Fitting a nanobody to a putative zinc ribbon protein

Greasy side chains lie beside charged ones at this site, so a binder must cover exposed hydrocarbon without burying unpaired charges or crowding the backbone. The target is a putative zinc ribbon domain-containing protein from Methanococcoides, and the binder is a nanobody. Every structure and binding effect described here comes from computation, not experiment.

Target sequence: MDMKEFEGMVFCQSCGMPLGKDEDFGTNADGIKNDEYCLYCYQTGKFTQPDITLEEMIEQTSKAIDKEGVMSLEEAKELSQQNIPKLKRWK

Starting nanobody: QVQLQESGGGLVQAGGSLRLSCAASRSLSGLYLMNWYRQPPGMQRELVATIANSDRTDYADSVKGRFTISRDRARNTVYLQMNSLKPEDTGVYYCNAVLAFGSPDNKYDYWGQGTQVTVSS

Predicted structure:
């Protein structure tokens, strides 16, 4: 039932965070929803942090996951290190 | 690591109500899904209700209209209100938290210990 929704789930291709509502998505230059990146990573057709490195993104995202309370910072860092390099932005 | 603790189970007559709680040891604001599962005697664990981070809910057909999942973010707690209970609702109820990150295939599950619900005729 609801576990199947993961198979159609969209994840930000910059930071890896899941995107559920239209307002969670970033915007293209014309203001239309961008289907690949979240609002925190991508606005008006540009990355909000264009010079951030992969290592910095991993650190930033790990701290955000830790703040969400699901796992320890150590676990969040392992998760981010394993998955963020595979996202479109960092390939 | 998040720890989940269920409470509110017990013995109830058919037609009665119970409210289950699932308290998380840490904030749940970043969890993608919170679920209630149940395991009836001698059967496999089955999904009962889901609440997404967006507060969107869904239910198994067998409980629609009788059960309600809800969340209190300030208390890090998810609830299952069970009304019009039937003997077939008997089982161990488990709280489950699921984080998905990076892709739909990368899921991390956390489970509570379970709470017994017994509905007598």
């Amino acid at each position: 039932m609801d576990m199947k929704e993961f198979e159609g789930m969209v994840f930000c291709q910059s930071c890896g965070m899941p995107l559920g509502k239209d307002e969670d998505f970033g915007t293209n230059a014309d203001g239309i929803k961008n289907d690949e990146y979240c609002l925190y990573c991508y606005q008006t057709g540009k990355f909000t942090q264009p010079d951030i490195t992969l290592e910095e993104m991993i650190e930033q995202t790990s701290k955000a996951i830790d703040k969400e309370g699901v796992m320890s910072l150590e676990e969040a860092k392992e998760l981010s290190q394993q998955n963020i390099p595979k996202l479109k932005r960092w390939k | 690591q998040v720890q989940l603790q269920e409470s509110g189970g017990g013995l109830v007559q058919a037609g009665g109500s119970l409210r289950l709680s699932c308290a998380a040891s840490r904030s749940l604001s970043g969890l993608y899904l919170m679920n209630w599962y149940r395991q009836p005697p001698g059967m496999q664990r089955e999904l009962v209700a889901t609440i997404a981070n967006s507060d969107r809910t869904d239910y198994a057909d067998s409980v629609k209209g009788r059960f309600t999942i809800s969340r209190d973010r300030a208390r890090n707690t998810v609830y299952l209100q069970m009304n019009s209970l039937k003997p077939e609702d008997t089982g161990v109820y488990y709280c489950n938290a699921v984080l998905a990150f990076g892709s739909p295939d990368n899921k991390y599950d956390y489970w509570g210990q379970g709470t017994q619900v017994t509905v007598s005729s």

Residues are numbered sequentially along each chain, without an antibody numbering scheme. Each round mutates the template, the best design so far, and is compared with it.

1. Q: What does F101W/Y108M do in the binder's CDR3 loop? A: The predicted effect is negative. Binder Phe101 sits in a pocket lined by target Gly16, Met17, Thr61, Ile65, Leu79, Ser80, Asn83 and Ile84, while binder Tyr108 rests on target Leu79. The variant cannot be placed reliably. Tryptophan may overfill the pocket, but either mutation could be responsible.

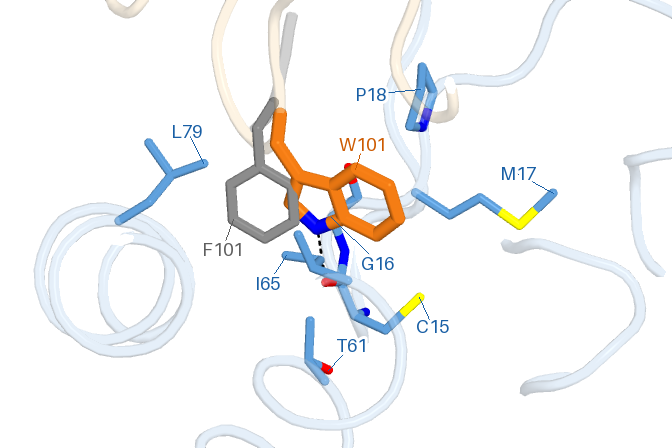
F101W, with the old side chain gray, the new one orange and target residues blue, including Met17, Ile65 and Leu79. Here and below, any dashes link polar atoms that lie close in one sampled model; the text follows the consensus of the predictions, so the two can differ.

2. Q: How does N53I/L99F/Y108R fare across CDR2 and CDR3? A: Predicted affinity is higher, and this becomes the template. Binder Ile53 lies against target Pro18 and Gly20, where asparagine had no stable partner. Phe99 extends leucine's contact with target Met71 to Ile65 and Val70, while Arg108 only grazes target Leu79. Wider hydrophobic coverage is a plausible cause, though no single mutation can take the credit.

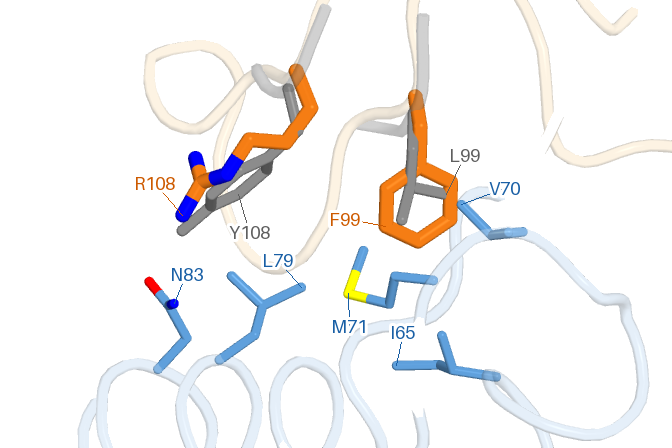
L99F/Y108R beside target Ile65, Val70, Met71 and Leu79.

3. Q: What follows from S103G in CDR3? A: It is expected to hurt. Serine and glycine both just brush target Phe11. Elsewhere, binder Phe99 reaches target Leu79 and binder Ile53 leaves target Gly20. These small shifts offer no clear explanation.

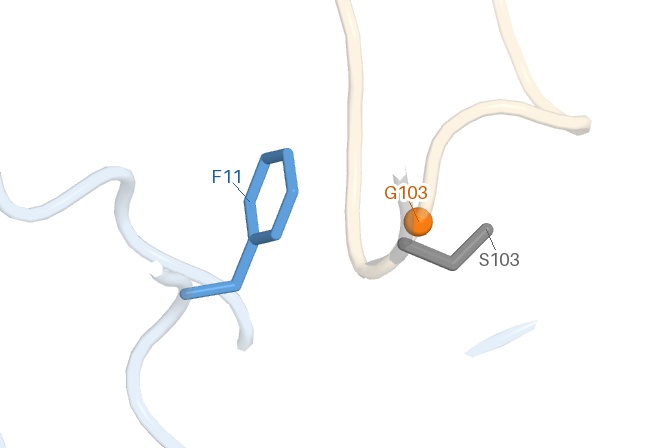
S103G near target Phe11.

4. Q: What about R26T in CDR1? A: It is predicted to be severely damaging. Binder Arg26 lies against target Gly69, and with threonine no trustworthy complex emerges. That one contact hardly explains so large an effect.

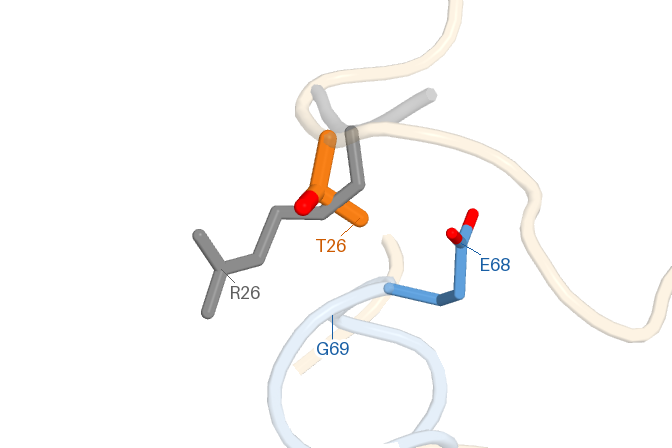
R26T laid onto the earlier design's pose, near target Glu68 and Gly69.

5. Q: How does S103T compare with the template? A: The result is a predicted loss. Threonine keeps serine's faint touch on target Phe11 and also skims target Asn83, while binder Gln1 gains a backbone hydrogen bond to target Gly69. The contacts do not account for the decline.

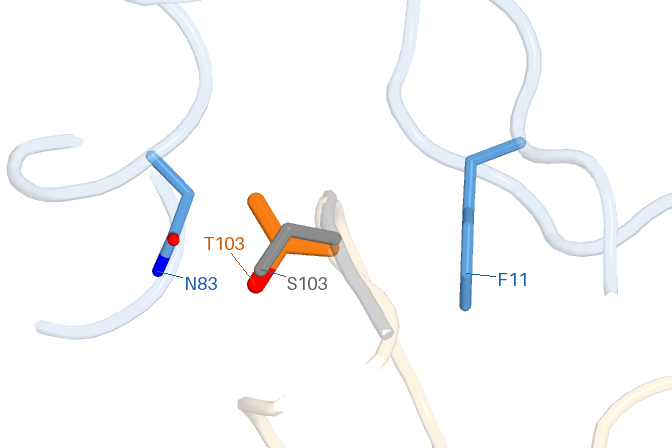
S103T near target Phe11 and Asn83.

6. Q: What happens with G102Q/S103L in CDR3? A: Predicted affinity is lower. Binder Gln102 keeps glycine's backbone hydrogen bond to target Gly16 and adds bonds to Ser80 and Asn83, and Leu103 leans on target Asn83. However, binder Phe101 loses target Cys15 and Ser80, and binder Leu31 loses target Met17. The new contacts may come at the expense of pocket packing.

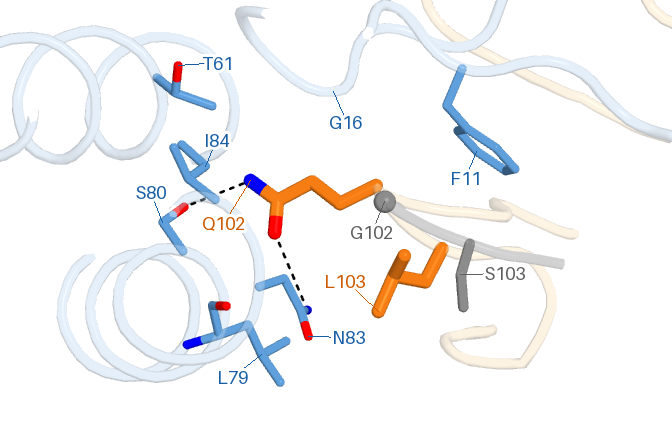
G102Q/S103L among target Phe11, Gly16, Ser80 and Asn83.

7. Q: Where does T50F/D58M/G102W lead? A: To a large predicted loss. In CDR2, Phe50 trades a faint touch on target Met1 for packing against Glu5, and Met58 removes a like-charge approach to that glutamate but finds no partner. Binder Trp102 keeps the backbone bond and reaches target Ile65, Leu79 and Ile84, while binder Phe99 loses Ile65. Tryptophan may compete with its neighbours for space, though its effect is not isolated.

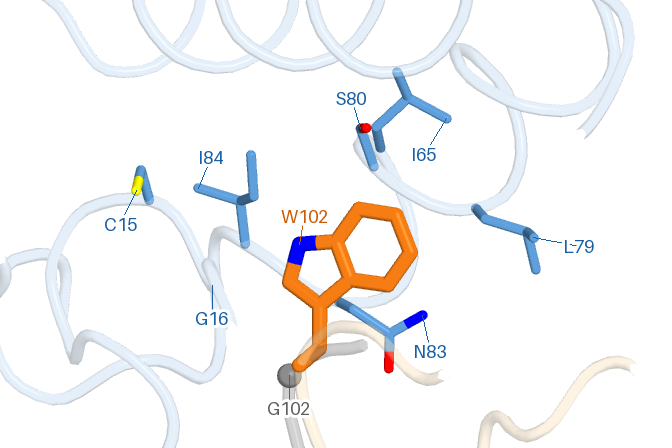
G102W among target Gly16, Ile65, Leu79 and Ile84.

8. Q: What comes of A52M/S103F, in CDR2 and CDR3? A: The predicted effect is strongly negative. Binder Ala52 and Ser103 only graze target Glu5 and Phe11, respectively, and enlarging both leaves no dependable pose. A light contact evidently need not mean room to grow.

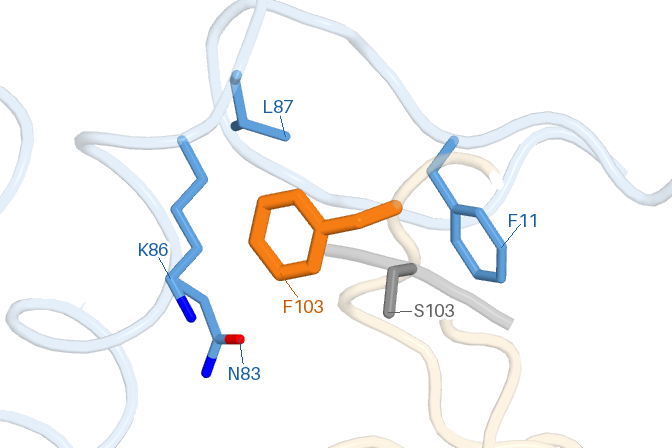
S103F near target Phe11, Asn83, Lys86 and Leu87.

9. Q: What does G30I do in CDR1? A: It is expected to help and joins the template. Glycine had no lasting contact, whereas isoleucine nestles against target Glu68 and Val70. Binder Leu31 gives up target Met17, Pro18 and Glu68, but binder Tyr32 reaches target Met9. The branched side chain probably gives the loop a better foothold.

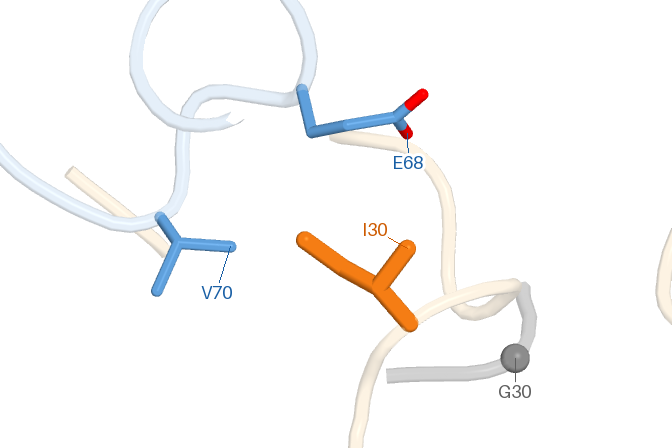
G30I beside target Glu68 and Val70.

10. Q: How do the charges fall with S27D/K107R? A: The pair is predicted to be tolerated, with essentially no change, so the template stands. In CDR1, Asp27 replaces serine's hydrogen bond to target Glu68 with a close approach of like charges. In CDR3, Arg107 forms a salt bridge with target Glu5, where lysine merely brushed target Lys4. The two effects may cancel.

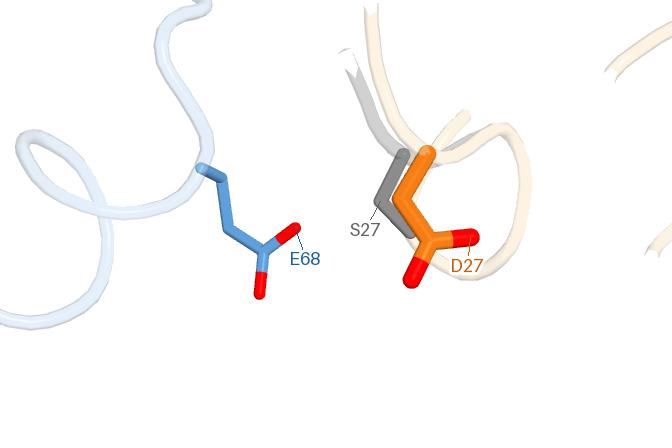
S27D beside target Glu68.

11. Q: What does the charge reversal K107E bring? A: It is expected to hurt badly. Binder Lys107 has little direct contact, yet the glutamate variant yields no credible pose. Repulsion from target Glu5 is a reasonable inference, consistent with arginine pairing there.

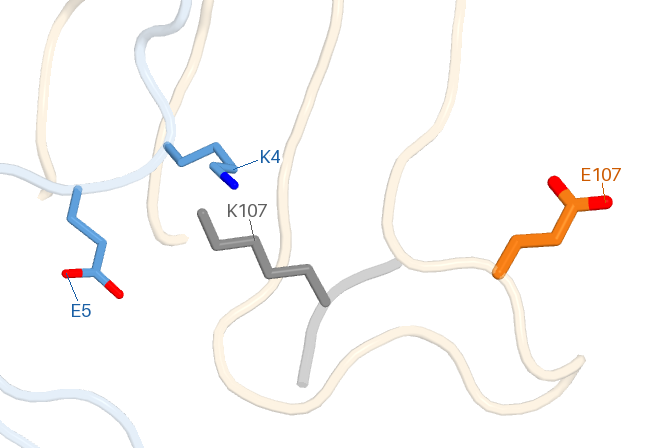
K107E laid onto the earlier design's pose, near target Lys4 and Glu5.

12. Q: How does the pocket respond to F101L? A: The mutation is predicted to be advantageous and is carried forward. Leucine keeps target Gly16, Met17, Thr61, Ile65, Leu79 and Ser80 while releasing Cys15, Asn83 and Ile84. Binder Phe99 now reaches target Met17, and binder Asn106 settles against target Asn83. A smaller occupant may let its neighbours sit more snugly.

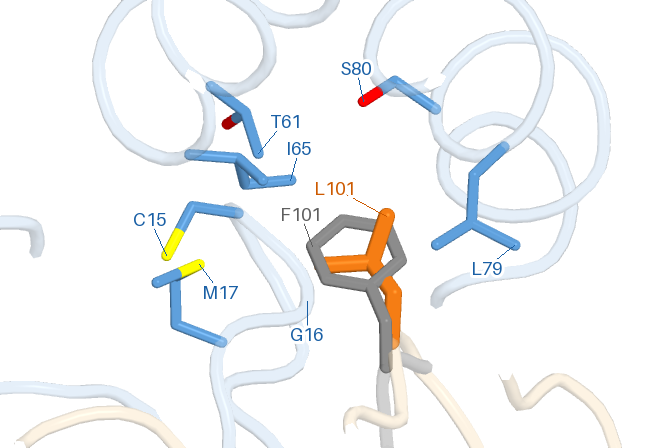
F101L among target Gly16, Met17, Thr61, Ile65 and Leu79.

13. Q: What is the effect of R26T/R56S, in CDR1 and CDR2? A: A predicted gain, which makes this the template. Binder Thr26 exchanges arginine's contact with target Gly69 for a hydrogen bond to the Glu68 backbone. Ser56 stays against target Phe6 but loses arginine's bond to the Glu7 backbone. R26T alone fared very poorly in round 4, so the difference may lie in R56S or in the intervening G30I and F101L.

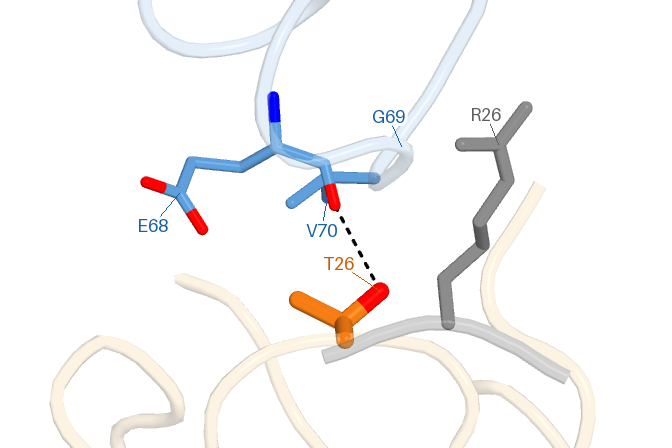
R26T near target Glu68, Gly69 and Val70.

14. Q: How does T57I/L101I/Y110F perform? A: It is predicted to be damaging. In CDR2, Ile57 skims target Phe6 just as threonine did. Of leucine's pocket contacts, Ile101 retains only target Gly16 and Leu79, perhaps because it branches closer to the backbone. Binder Phe110 still touches target Val70 but lacks the hydroxyl that bonded to its backbone. Either loss could contribute.

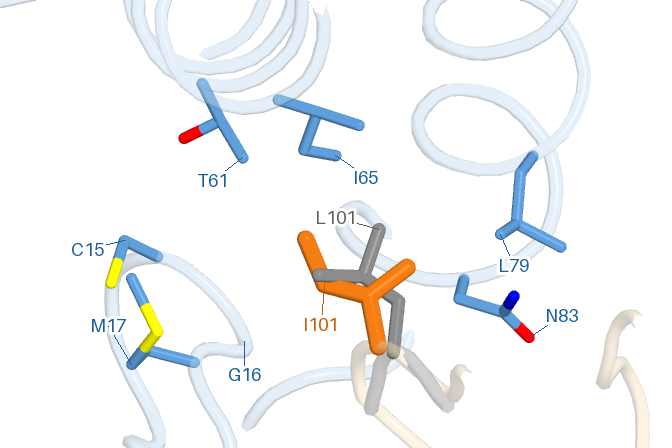
L101I among target Gly16, Met17, Ile65 and Leu79.

15. Q: What does G102N/N106S change in CDR3? A: Predicted affinity is lower. Binder Asn102 preserves the backbone bond to target Gly16 and adds contact with Asn83 and Leu87. Ser106 touches target Leu79 but forfeits asparagine's hydrogen bond and packing with Asn83. The cost could come from that lost bond or from replacing glycine.

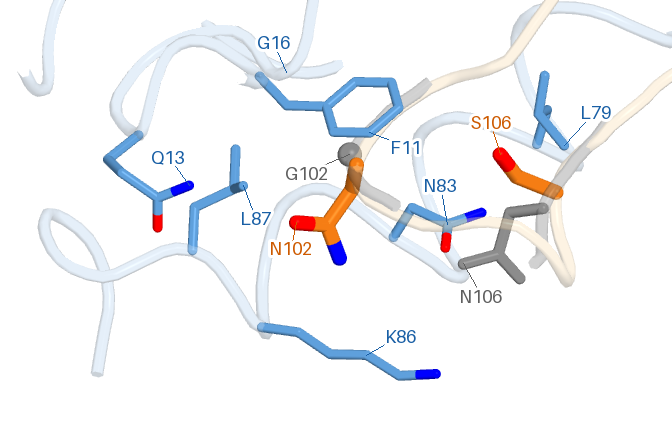
G102N/N106S near target Gly16, Leu79, Asn83 and Leu87.

16. Q: What does S54I do in CDR2? A: The predicted effect is sharply negative. Serine fits against target Gly20, whereas isoleucine only grazes target Asp24 in a shifted complex. Binder Val2 loses its backbone bonds to target Gly69 and Val70, and binder Ile30 moves from target Met17 to Ile65. The bulkier residue probably does not fit the original position.

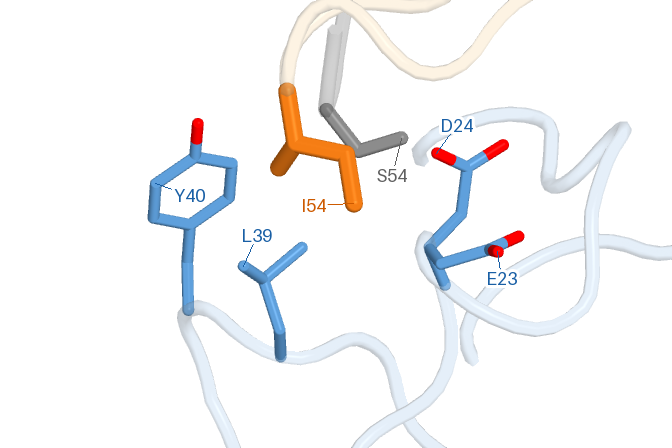
S54I, with the old binder laid onto the new pose, near target Glu23, Asp24, Leu39 and Tyr40.

The best design is the template from round 13, carrying R26T/G30I/N53I/R56S/L99F/F101L/Y108R. Its predicted binding is far better than the starting nanobody's, and its interface is modelled with confidence.

Final nanobody: QVQLQESGGGLVQAGGSLRLSCAASTSLSILYLMNWYRQPPGMQRELVATIAISDSTDYADSVKGRFTISRDRARNTVYLQMNSLKPEDTGVYYCNAVFALGSPDNKRDYWGQGTQVTVSS

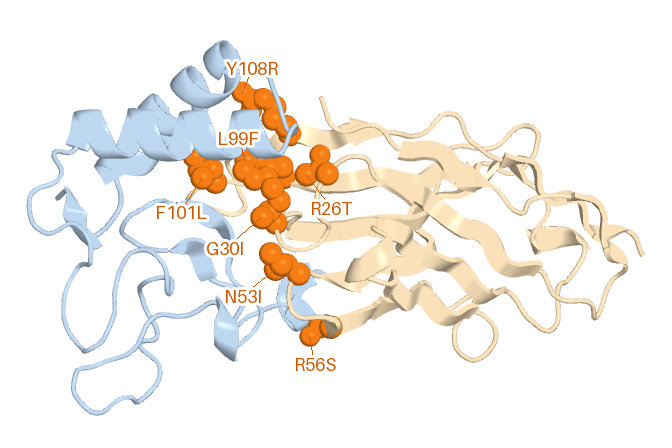
The final complex, with the target pale blue, the binder pale orange and side chains that differ from the start as orange spheres.

What does this target want? The predictions favor a hydrophobic core in CDR3, with leucine at binder position 101 in the pocket around target Met17, Ile65 and Leu79, and Phe99 alongside, covering target Val70 and Met71. Binder Ile30 and Ile53 extend the nonpolar coverage toward target Met17 and Pro18, although of these two only Ile30 was tried alone.

Around that core, the favored design keeps hydrogen bonds from binder Gly102 to target Gly16, Asn106 to target Asn83, Tyr110 to the target Val70 backbone, and Thr26, in this context, to the target Glu68 backbone. The predictions also favor serine at binder positions 54 and 103 and a positive charge at 107. They argue against bulk at 54, an acid at 107 and, less directly because other mutations came along, tryptophan or isoleucine at 101 and any side chain at 102.